The target is a DUF4404 family protein from unclassified Streptomyces, and the binder is a small helical protein.

Target sequence: MPTHELRTSLTTLREQAADPSLSPGERAHLADLVTRLEAAAAREDHSAEDHSAEGGLLEGLNQSLARFEINHPRIGATLNSIAHSLTSMGV

Starting binder sequence, the first template: MSREERRLARNLRLIEAQIRKNTKQLEKARKIKEERGSLSRDQEEYVELLKRFLRSLYRRRRAVKRRMA

Computed backbone of the complex, before any changes:
């Protein structure tokens, strides 16, 4: 199920955000992103009316992907999996 | 424009943005592999994930465009 997959990916991303090889700015960025995504996941029983808010979240996720690119492949994979889950949920 | 038409247009824009992002990442991976001779195992797994997502995005784009026609 997309919601279960999303929550699994968020748990993974939270763990990755604690990676000591990340700069303080990178860690803060991921922590903020995780918080926003967790809030969105908690509201997944909202109507389709919230699609524009989730669309803005997807754009923010894509900006994070640009920061972590192929040089952070595990983080990149997690971010892409989250983006895929969001698009599969009709965002 | 109707609510449904606005929703489809928004969905199409998001899909196309994701296609562009995944394609750029694949291009970067290709350049790194050419420069360094190989990718790490984690990087190869990421590339395969990007390819799978891209195939899914192309299928969805086609379906959305059909509904908008």
């Amino acid at each position: 199920m997309p919601t279960h997959e999303l929550r699994t990916s968020l748990t993974t991303l939270r763990e990755q955000a604690a990676d000591p090889s990340l700069s303080p700015g990178e860690r803060a960025h991921l922590a903020d992103l995780v918080t926003r995504l967790e809030a969105a996941a908690a509201r997944e029983d909202h109507s389709a009316e919230d699609h524009s808010a989730e669309g803005g979240l997807l754009e923010g996720l894509n900006q994070s992907l640009a920061r972590f690119e192929i040089n952070h492949p595990r983080i990149g994979a997690t971010l892409n999996s989250i983006a895929h889950s969001l698009t599969s949920m009709g965002v | 424009m109707s609510r449904e038409e606005r929703r489809l247009a928004r969905n199409l824009r998001l899909i196309e943005a994701q296609i562009r992002k995944n394609t750029k990442q694949l291009e970067k991976a290709r350049k790194i592999k050419e420069e360094r001779g190989s990718l790490s195992r984690d990087q190869e797994e990421y590339v395969e994930l990007l390819k799978r997502f891209l195939r899914s995005l192309y299928r969805r784009r086609r379906a959305v465009k059909r509904r908008m026609a």

Structures and binding effects alike were computed, by scoring interfaces that a model had generated; nothing here was measured.

The first mutant tried V47A and F53L together, both in helix 2, and binding to the target dropped, per the model. The template therefore stayed as it was. Val47 had no steady contact with the target, whereas Phe53 packed against target residues Asn80, Ser81 and His84. The mutant's placement was too uncertain for its new contacts to be read. Leucine is greasy but lacks an aromatic ring, which may have mattered at position 53, though the pair was never separated.

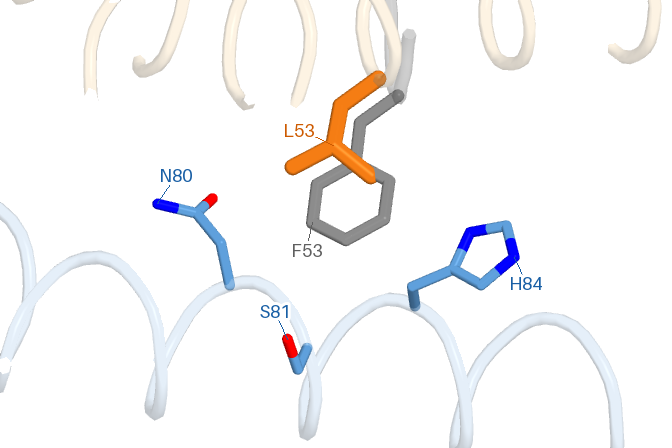
Close-up of F53L, with the old side chain gray, the new one orange, and target residues Asn80, Ser81 and His84 blue. The close-ups each come from a single predicted structure, whose polar contacts are dashed; some don't hold up in repeat predictions, and the text doesn't count them.

The next mutant carried Y46F and R60Q, both in helix 2. Modeling suggested that with these replacements the binder gained affinity for the target, and both entered the template. Tyr46 had packed on the target's Glu69, Ile70, Gly76 and Ala77 and hydrogen-bonded to Asn80; Phe46 kept the packing and lost the hydrogen bond. Arg60 had contacted Thr87, including its backbone, while Gln60 hydrogen-bonded to Ser88 instead. A neutral amide may suit the serine well, but the gain belongs to the pair.

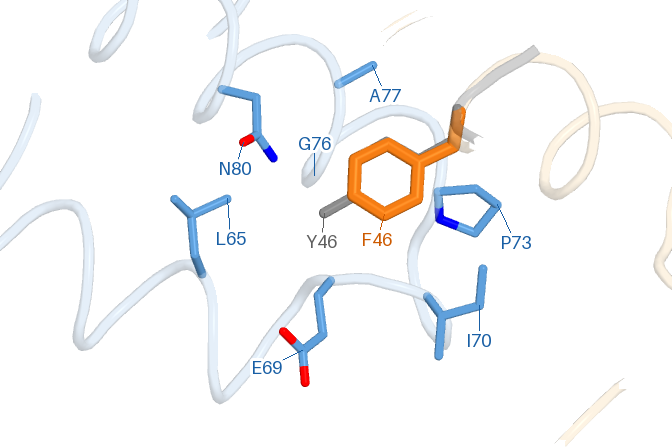
Close-up of Y46F, with target residues Glu69, Ile70, Gly76, Ala77 and Asn80 among those drawn.

D42E, F46H and S56N followed, all in helix 2. The form of the binder with all three was predicted to grip the target more tightly, and it became the template. Glu42 still lay against Pro73 and Arg74, although the salt bridge that Asp42 had made with Arg74 was absent. His46 packed on Gly76 and Ala77 and hydrogen-bonded to Asn80. Asn56 touched His84 but lost the hydrogen bond Ser56 had made there. Histidine is both aromatic and polar, which may fit this mixed surface; even so, the contacts as a whole, several of them lost, do not explain the gain.

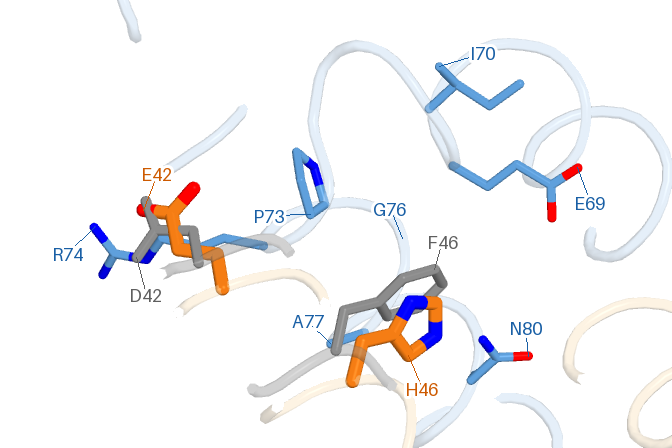
Close-up of F46H and D42E, with target residues Glu69, Pro73, Arg74, Gly76, Ala77 and Asn80 among those drawn.

Next came Q25R in helix 1 with F53N in helix 2. In summary, predicted binding to the target went sharply downward, and the template was kept. Gln25 had hydrogen-bonded to Asn80, and Phe53 had packed on Asn80, Ser81 and His84. No reliable pose emerged for the mutant. Asparagine is smaller than phenylalanine and has no ring, so lost packing at position 53 is a plausible reason, but Arg25 changed at the same time.

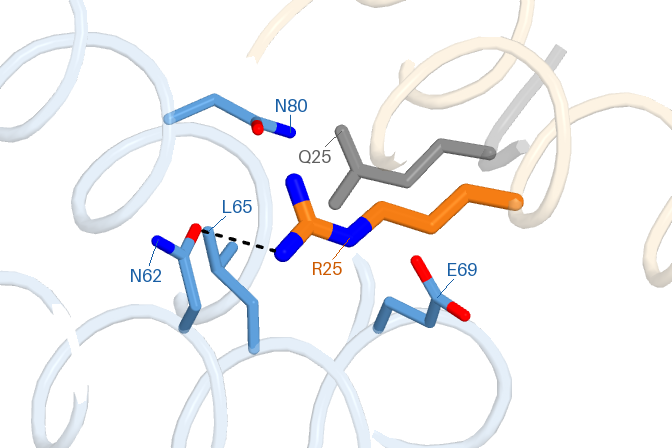
Close-up of Q25R, with target residues Asn62, Leu65, Glu69 and Asn80.

The same two replacements, Q25R and F53N, were then joined by N11K in helix 1. Together they appeared to impair binding to the target severely, by prediction, and the template did not change. Asn11 had packed on Gly90, near the target's C-terminal end. The model again could not settle the complex, so what Lys11 did there is unknown. Adding it did not visibly rescue the earlier pair, and the loss of the aromatic ring at position 53 remained a possible cause.

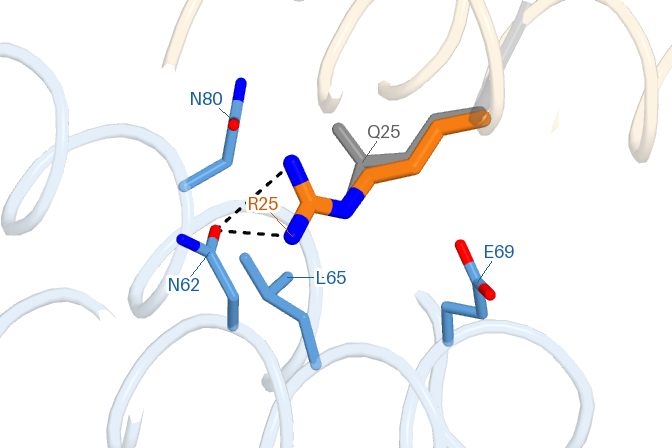
Close-up of Q25R, here alongside N11K and F53N, with target residues Asn62, Leu65, Glu69 and Asn80.

Another mutant combined Q18F and K21R in helix 1 with R67Q in helix 2. With these in place, the target was engaged far worse than by the template, according to the model, and none was carried forward. Gln18 had hydrogen-bonded to Asn62 and packed on Thr87, Lys21 had packed on Asn62, and Arg67 had made no steady contact. The new pose could not be trusted. Phenylalanine cannot replace glutamine's side-chain hydrogen bond, which may have hurt, but the effect was not isolated.

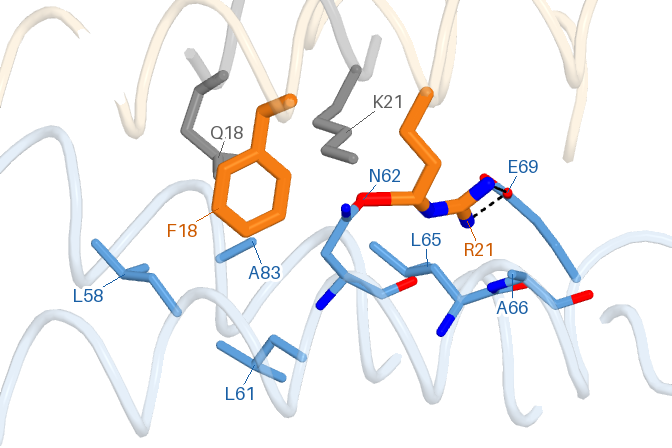
Close-up of Q18F and K21R, with target residues Leu58, Asn62, Leu65, Glu69 and Ala83 among those drawn.

N11T and K28H in helix 1 were tried with Q60Y in helix 2; binding to the target dropped, per the model, and the template stood. Thr11 hydrogen-bonded to the backbone of Gly90 and packed on Val91. Tyr60 kept the hydrogen bond to Ser88 and added packing on His84. Lys28, however, had formed a salt bridge with Glu69, and His28 packed on Ile70 instead. Losing that charge pairing is a reasonable suspect, since the other two positions kept or gained contacts.

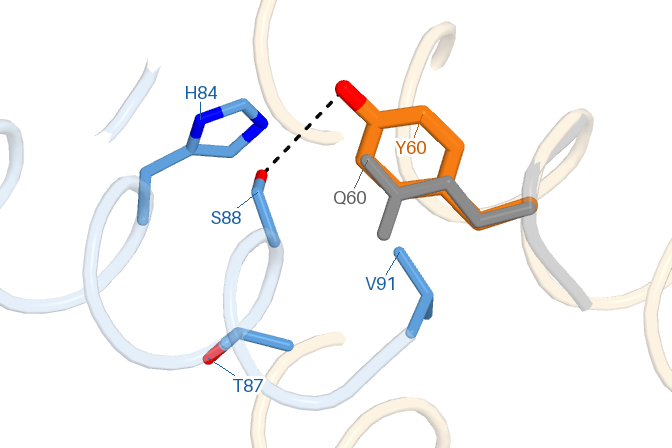
Close-up of Q60Y, with target residues His84, Thr87, Ser88 and Val91.

The next three replacements, E42L, H46Y and L57I, all lay in helix 2. Modeling suggested that the binder lost a great deal of affinity for the target, so the template was retained. Glu42 had lain against Pro73 and Arg74, His46 had packed on Gly76 and Ala77 with a hydrogen bond to Asn80, and Leu57 had packed on His84. No dependable arrangement was found for the mutant. Leucine gives Arg74 no opposite charge, one possible reason among three changes.

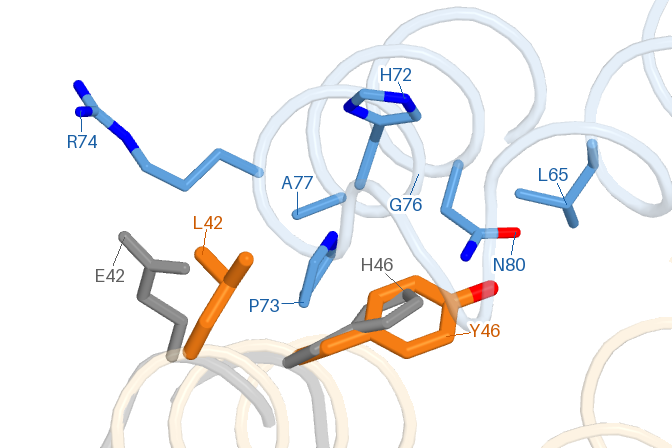
Close-up of H46Y and E42L, the variant laid onto the earlier design's pose, with target residues Pro73, Arg74, Gly76, Ala77 and Asn80 among those drawn.

L14F and K21R in helix 1 were paired with H46K in helix 2. This form of the binder was predicted to grip the target far less tightly, and the template was left alone. The binder shifted on the target. Phe14 spread over Leu58, Leu61, Asn62, Ala83 and Thr87, and Arg21 formed a salt bridge with Glu69, yet Lys46 held nothing steadily where His46 had packed and hydrogen-bonded. Lysine's flexible, nonaromatic chain may be a poor substitute there; the new contacts elsewhere did not compensate.

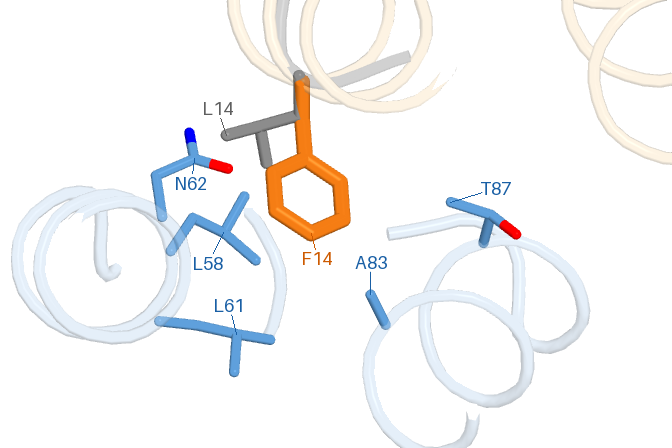
Close-up of L14F, the old binder laid onto the new pose, with target residues Leu58, Leu61, Asn62, Ala83 and Thr87.

R10L in helix 1 was combined with F53M in helix 2. In summary, predicted binding to the target moved steeply downward, and neither replacement was adopted. Arg10 had packed on His51, and Phe53 on Asn80, Ser81 and His84. The mutant could not be placed with confidence. Methionine is hydrophobic but not aromatic, so the missing ring may again have counted, though leucine also removed the charge at position 10.

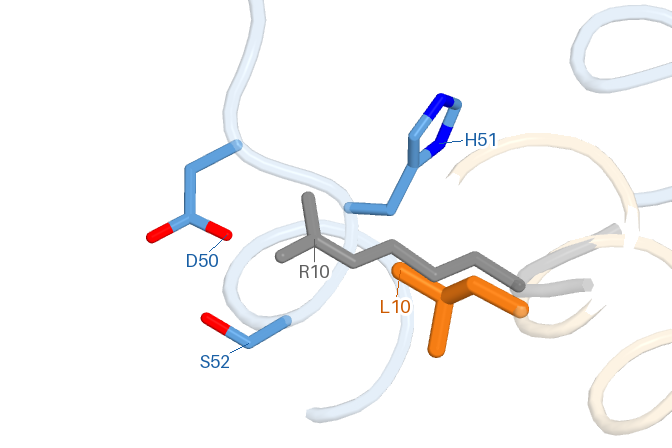
Close-up of R10L, the variant laid onto the earlier design's pose, with target residues Asp50, His51 and Ser52.

Then came L14K and K28A in helix 1 with E42K in helix 2. Together they appeared, in the model, to impair binding to the target badly, and the template persisted. Leu14 had packed on Leu58, Lys28 had paired with Glu69, and Glu42 had sat against Pro73 and Arg74. The mutant's pose was unreliable. Lys42 would place positive charge near positive Arg74, and Ala28 gives up a charge partner for Glu69; either could have contributed.

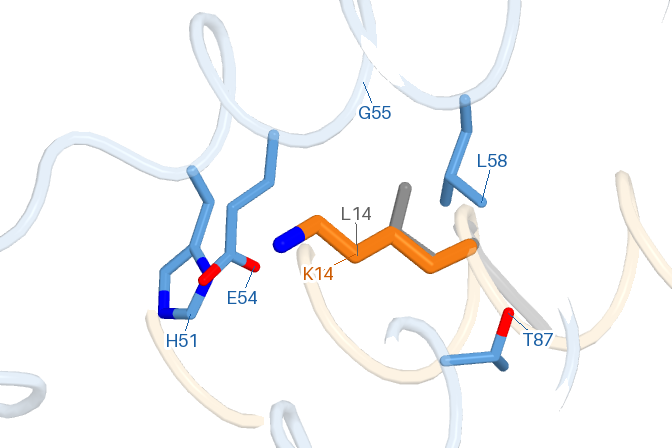
Close-up of L14K, the variant laid onto the earlier design's pose, with target residues His51, Glu54, Gly55, Leu58 and Thr87.

Another mutant held R7N and Q25S in helix 1 and F53S in helix 2. With these in place, the target was engaged far worse than by the template, again by prediction, and the template was unchanged. Arg7 had no steady contact to lose. Gln25 had hydrogen-bonded to Asn80, and Phe53 had packed on Asn80, Ser81 and His84. The modelled complex was not well defined. Serine is too small to fill phenylalanine's place, a likely but unisolated problem.

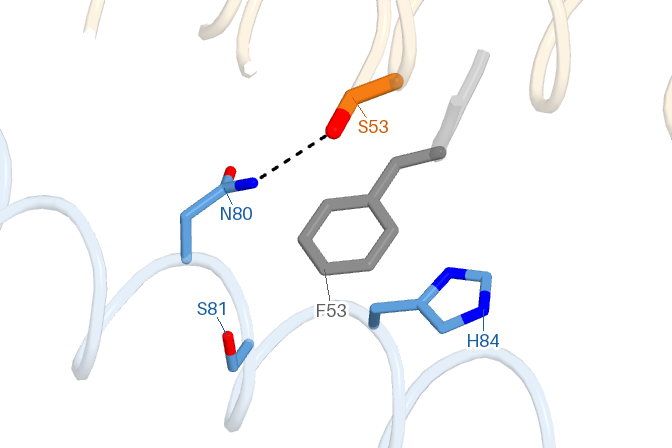
Close-up of F53S, with target residues Asn80, Ser81 and His84.

I32R in helix 1 and H46F in helix 2 were tried next; binding to the target fell heavily, per the model, and the template was kept. Ile32 had made only marginal contact with Ile70, while His46 had packed on Gly76 and Ala77 and hydrogen-bonded to Asn80. The new complex had no trustworthy pose. Arginine brings charge toward a hydrophobic isoleucine, and phenylalanine cannot hydrogen-bond through its side chain; which mattered more is unknown.

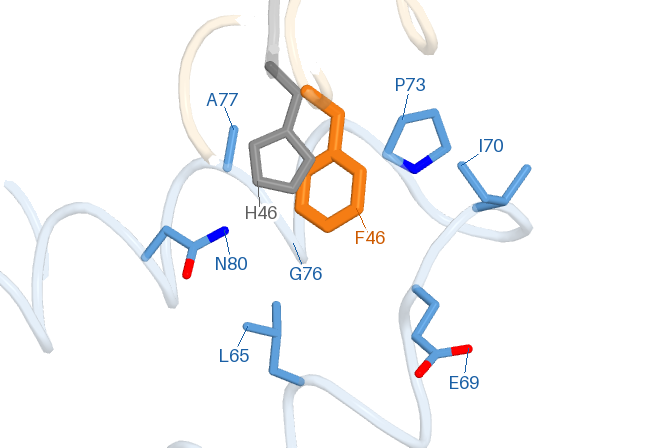
Close-up of H46F, with target residues Glu69, Ile70, Gly76, Ala77 and Asn80 among those drawn.

Q18M in helix 1 was joined by L49F and L50A in helix 2. Modeling suggested that the binder lost much of its affinity for the target, and the template remained in force. Gln18 had hydrogen-bonded to Asn62 and packed on Thr87, Leu49 had packed on Ala77, and Leu50 had only grazed Asn80. No firm pose was obtained. Methionine cannot supply glutamine's amide hydrogen bond, which may be part of the cause.

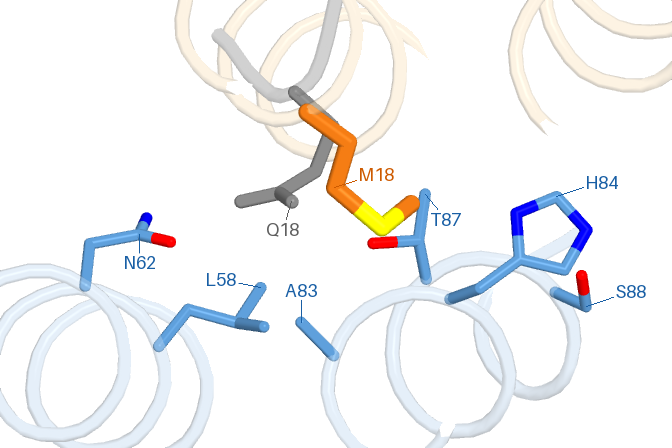
Close-up of Q18M, the variant laid onto the earlier design's pose, with target residues Leu58, Asn62, Ala83 and Thr87 among those drawn.

Q25R and A29F in helix 1 were then combined with F53H in helix 2. This form of the binder was predicted to grip the target more tightly, and it became the template. Arg25 hydrogen-bonded to Asn62, including its backbone, packed on Leu65 and Glu69, and formed a salt bridge with Glu69. Phe29, where alanine had touched nothing steadily, packed on Glu69 and Ile70. His53 kept Phe53's packing on Asn80, Ser81 and His84 and added a hydrogen bond to Asn80, while His46 now hydrogen-bonded to Glu69 instead of Asn80. The added charge pairing and packing plausibly helped, without showing which replacement did most. Arg25 had failed twice beside Asn53, so its surroundings evidently matter.

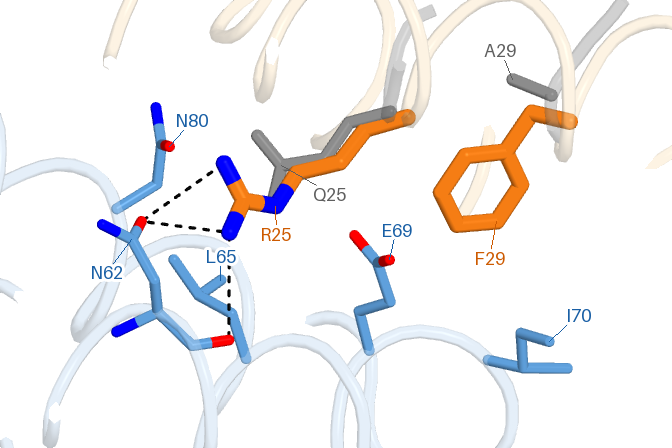
Close-up of Q25R and A29F, with target residues Asn62, Leu65, Glu69, Ile70 and Asn80.

R25N and F29L, both in helix 1, followed. In summary, predicted binding to the target went far downward, and the template held. Arg25 had supplied the hydrogen bonds to Asn62 and the salt bridge with Glu69, and Phe29 had packed on Glu69 and Ile70. The mutant's position could not be assigned securely. Asparagine is shorter and uncharged, so it cannot pair with Glu69 as arginine did; leucine's part is unresolved.

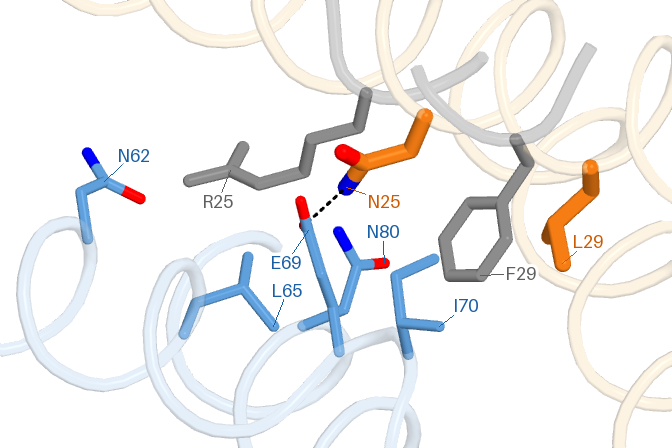
Close-up of R25N and F29L, with target residues Asn62, Leu65, Glu69, Ile70 and Asn80.

R10T and R25V in helix 1 were tested with R67Y in helix 2. The three appeared to impair binding to the target greatly, as modelled, and were not kept. Thr10 still packed on His51 but lost Arg10's hydrogen bond to its backbone. Val25 retained only packing on Glu69. Lys21 picked up a salt bridge with Glu69, and position 67 lacked steady contact before and after. Valine has neither charge nor a polar side chain, which probably explains the contacts lost at position 25, if not the entire drop.

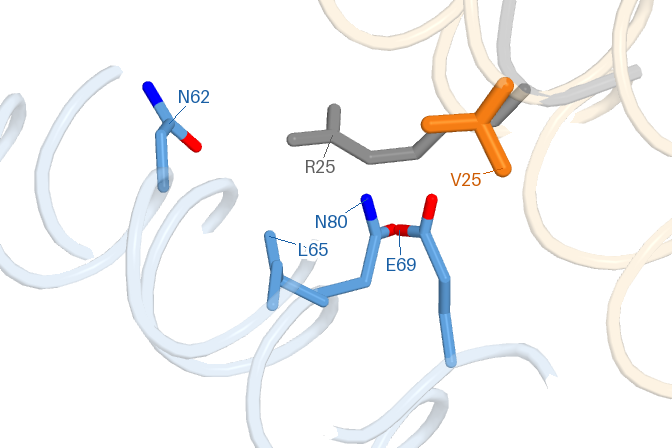
Close-up of R25V, with target residues Asn62, Leu65, Glu69 and Asn80.

L14I in helix 1 was combined with H46Y and L50F in helix 2. With them in place, the target was engaged far worse than by the template, per the model, so the template stayed. Tyr46 kept the hydrogen bond to Glu69 and packed more widely, and Phe50 packed on Asn80. Yet the binder shifted, Ile14 lost Leu14's marginal contacts with Leu58 and Thr87, and Gln18 and Arg25 lost hydrogen bonds to Asn62. The larger aromatic side chains may have disturbed the fit, but the contacts do not single out a culprit.

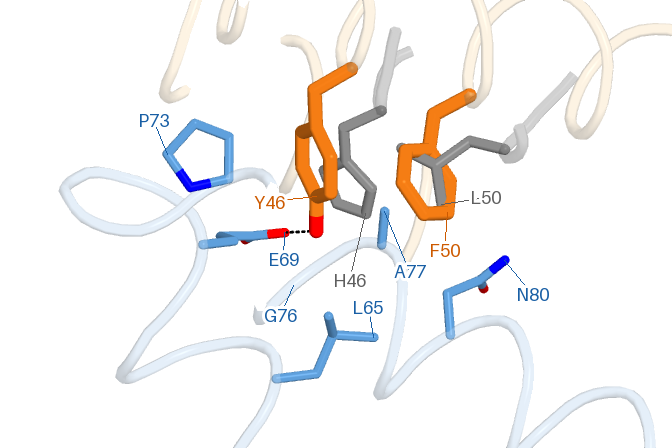
Close-up of H46Y and L50F, with target residues Glu69, Pro73, Gly76, Ala77 and Asn80 among those drawn.

The best design overall was thus the mutant that brought in Q25R, A29F and F53H, on top of the earlier D42E, S56N and R60Q and a histidine at position 46. It was predicted to bind far better than the starting binder.

Final binder sequence: MSREERRLARNLRLIEAQIRKNTKRLEKFRKIKEERGSLSREQEEHVELLKRHLRNLYRQRRAVKRRMA

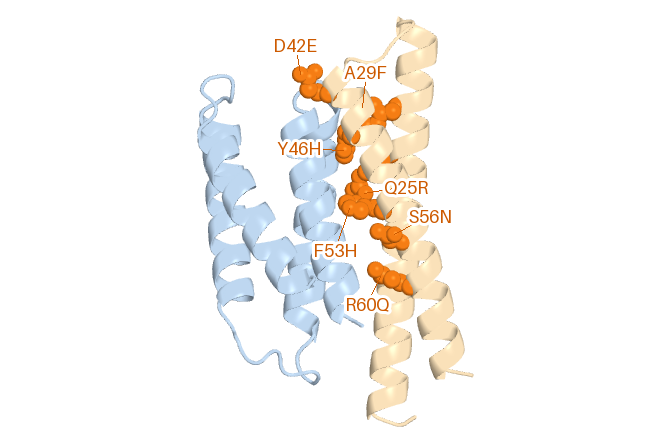
The whole final complex, target pale blue and binder pale orange, with the side chains that differ from the start shown as orange spheres.

What this target wants, as the predictions have it, is a binder whose two helices carry different chemistry. On helix 1, they favor positive charge facing the target's Glu69: Lys28, and Arg25, which also reaches Asn62. They favor Gln18 for its hydrogen bond to Asn62, Arg10 beside His51, and Phe29 against Ile70. Leu14 is best left alone, since phenylalanine, lysine and isoleucine all appeared there in losing mutants.

On helix 2, position 53 calls for an aromatic side chain: phenylalanine served and histidine came with a gain, whereas leucine, methionine, asparagine and serine all accompanied losses. Position 46 favors histidine, and lysine there lost its contacts. Position 42 favors an acid near Arg74, not leucine or lysine, and Gln60 suits Ser88. Nearly all of these lessons come from replacements made together, so each is a lean, not a proof. The predictions also caution against counting contacts alone: some mutants gained several and still fared far worse.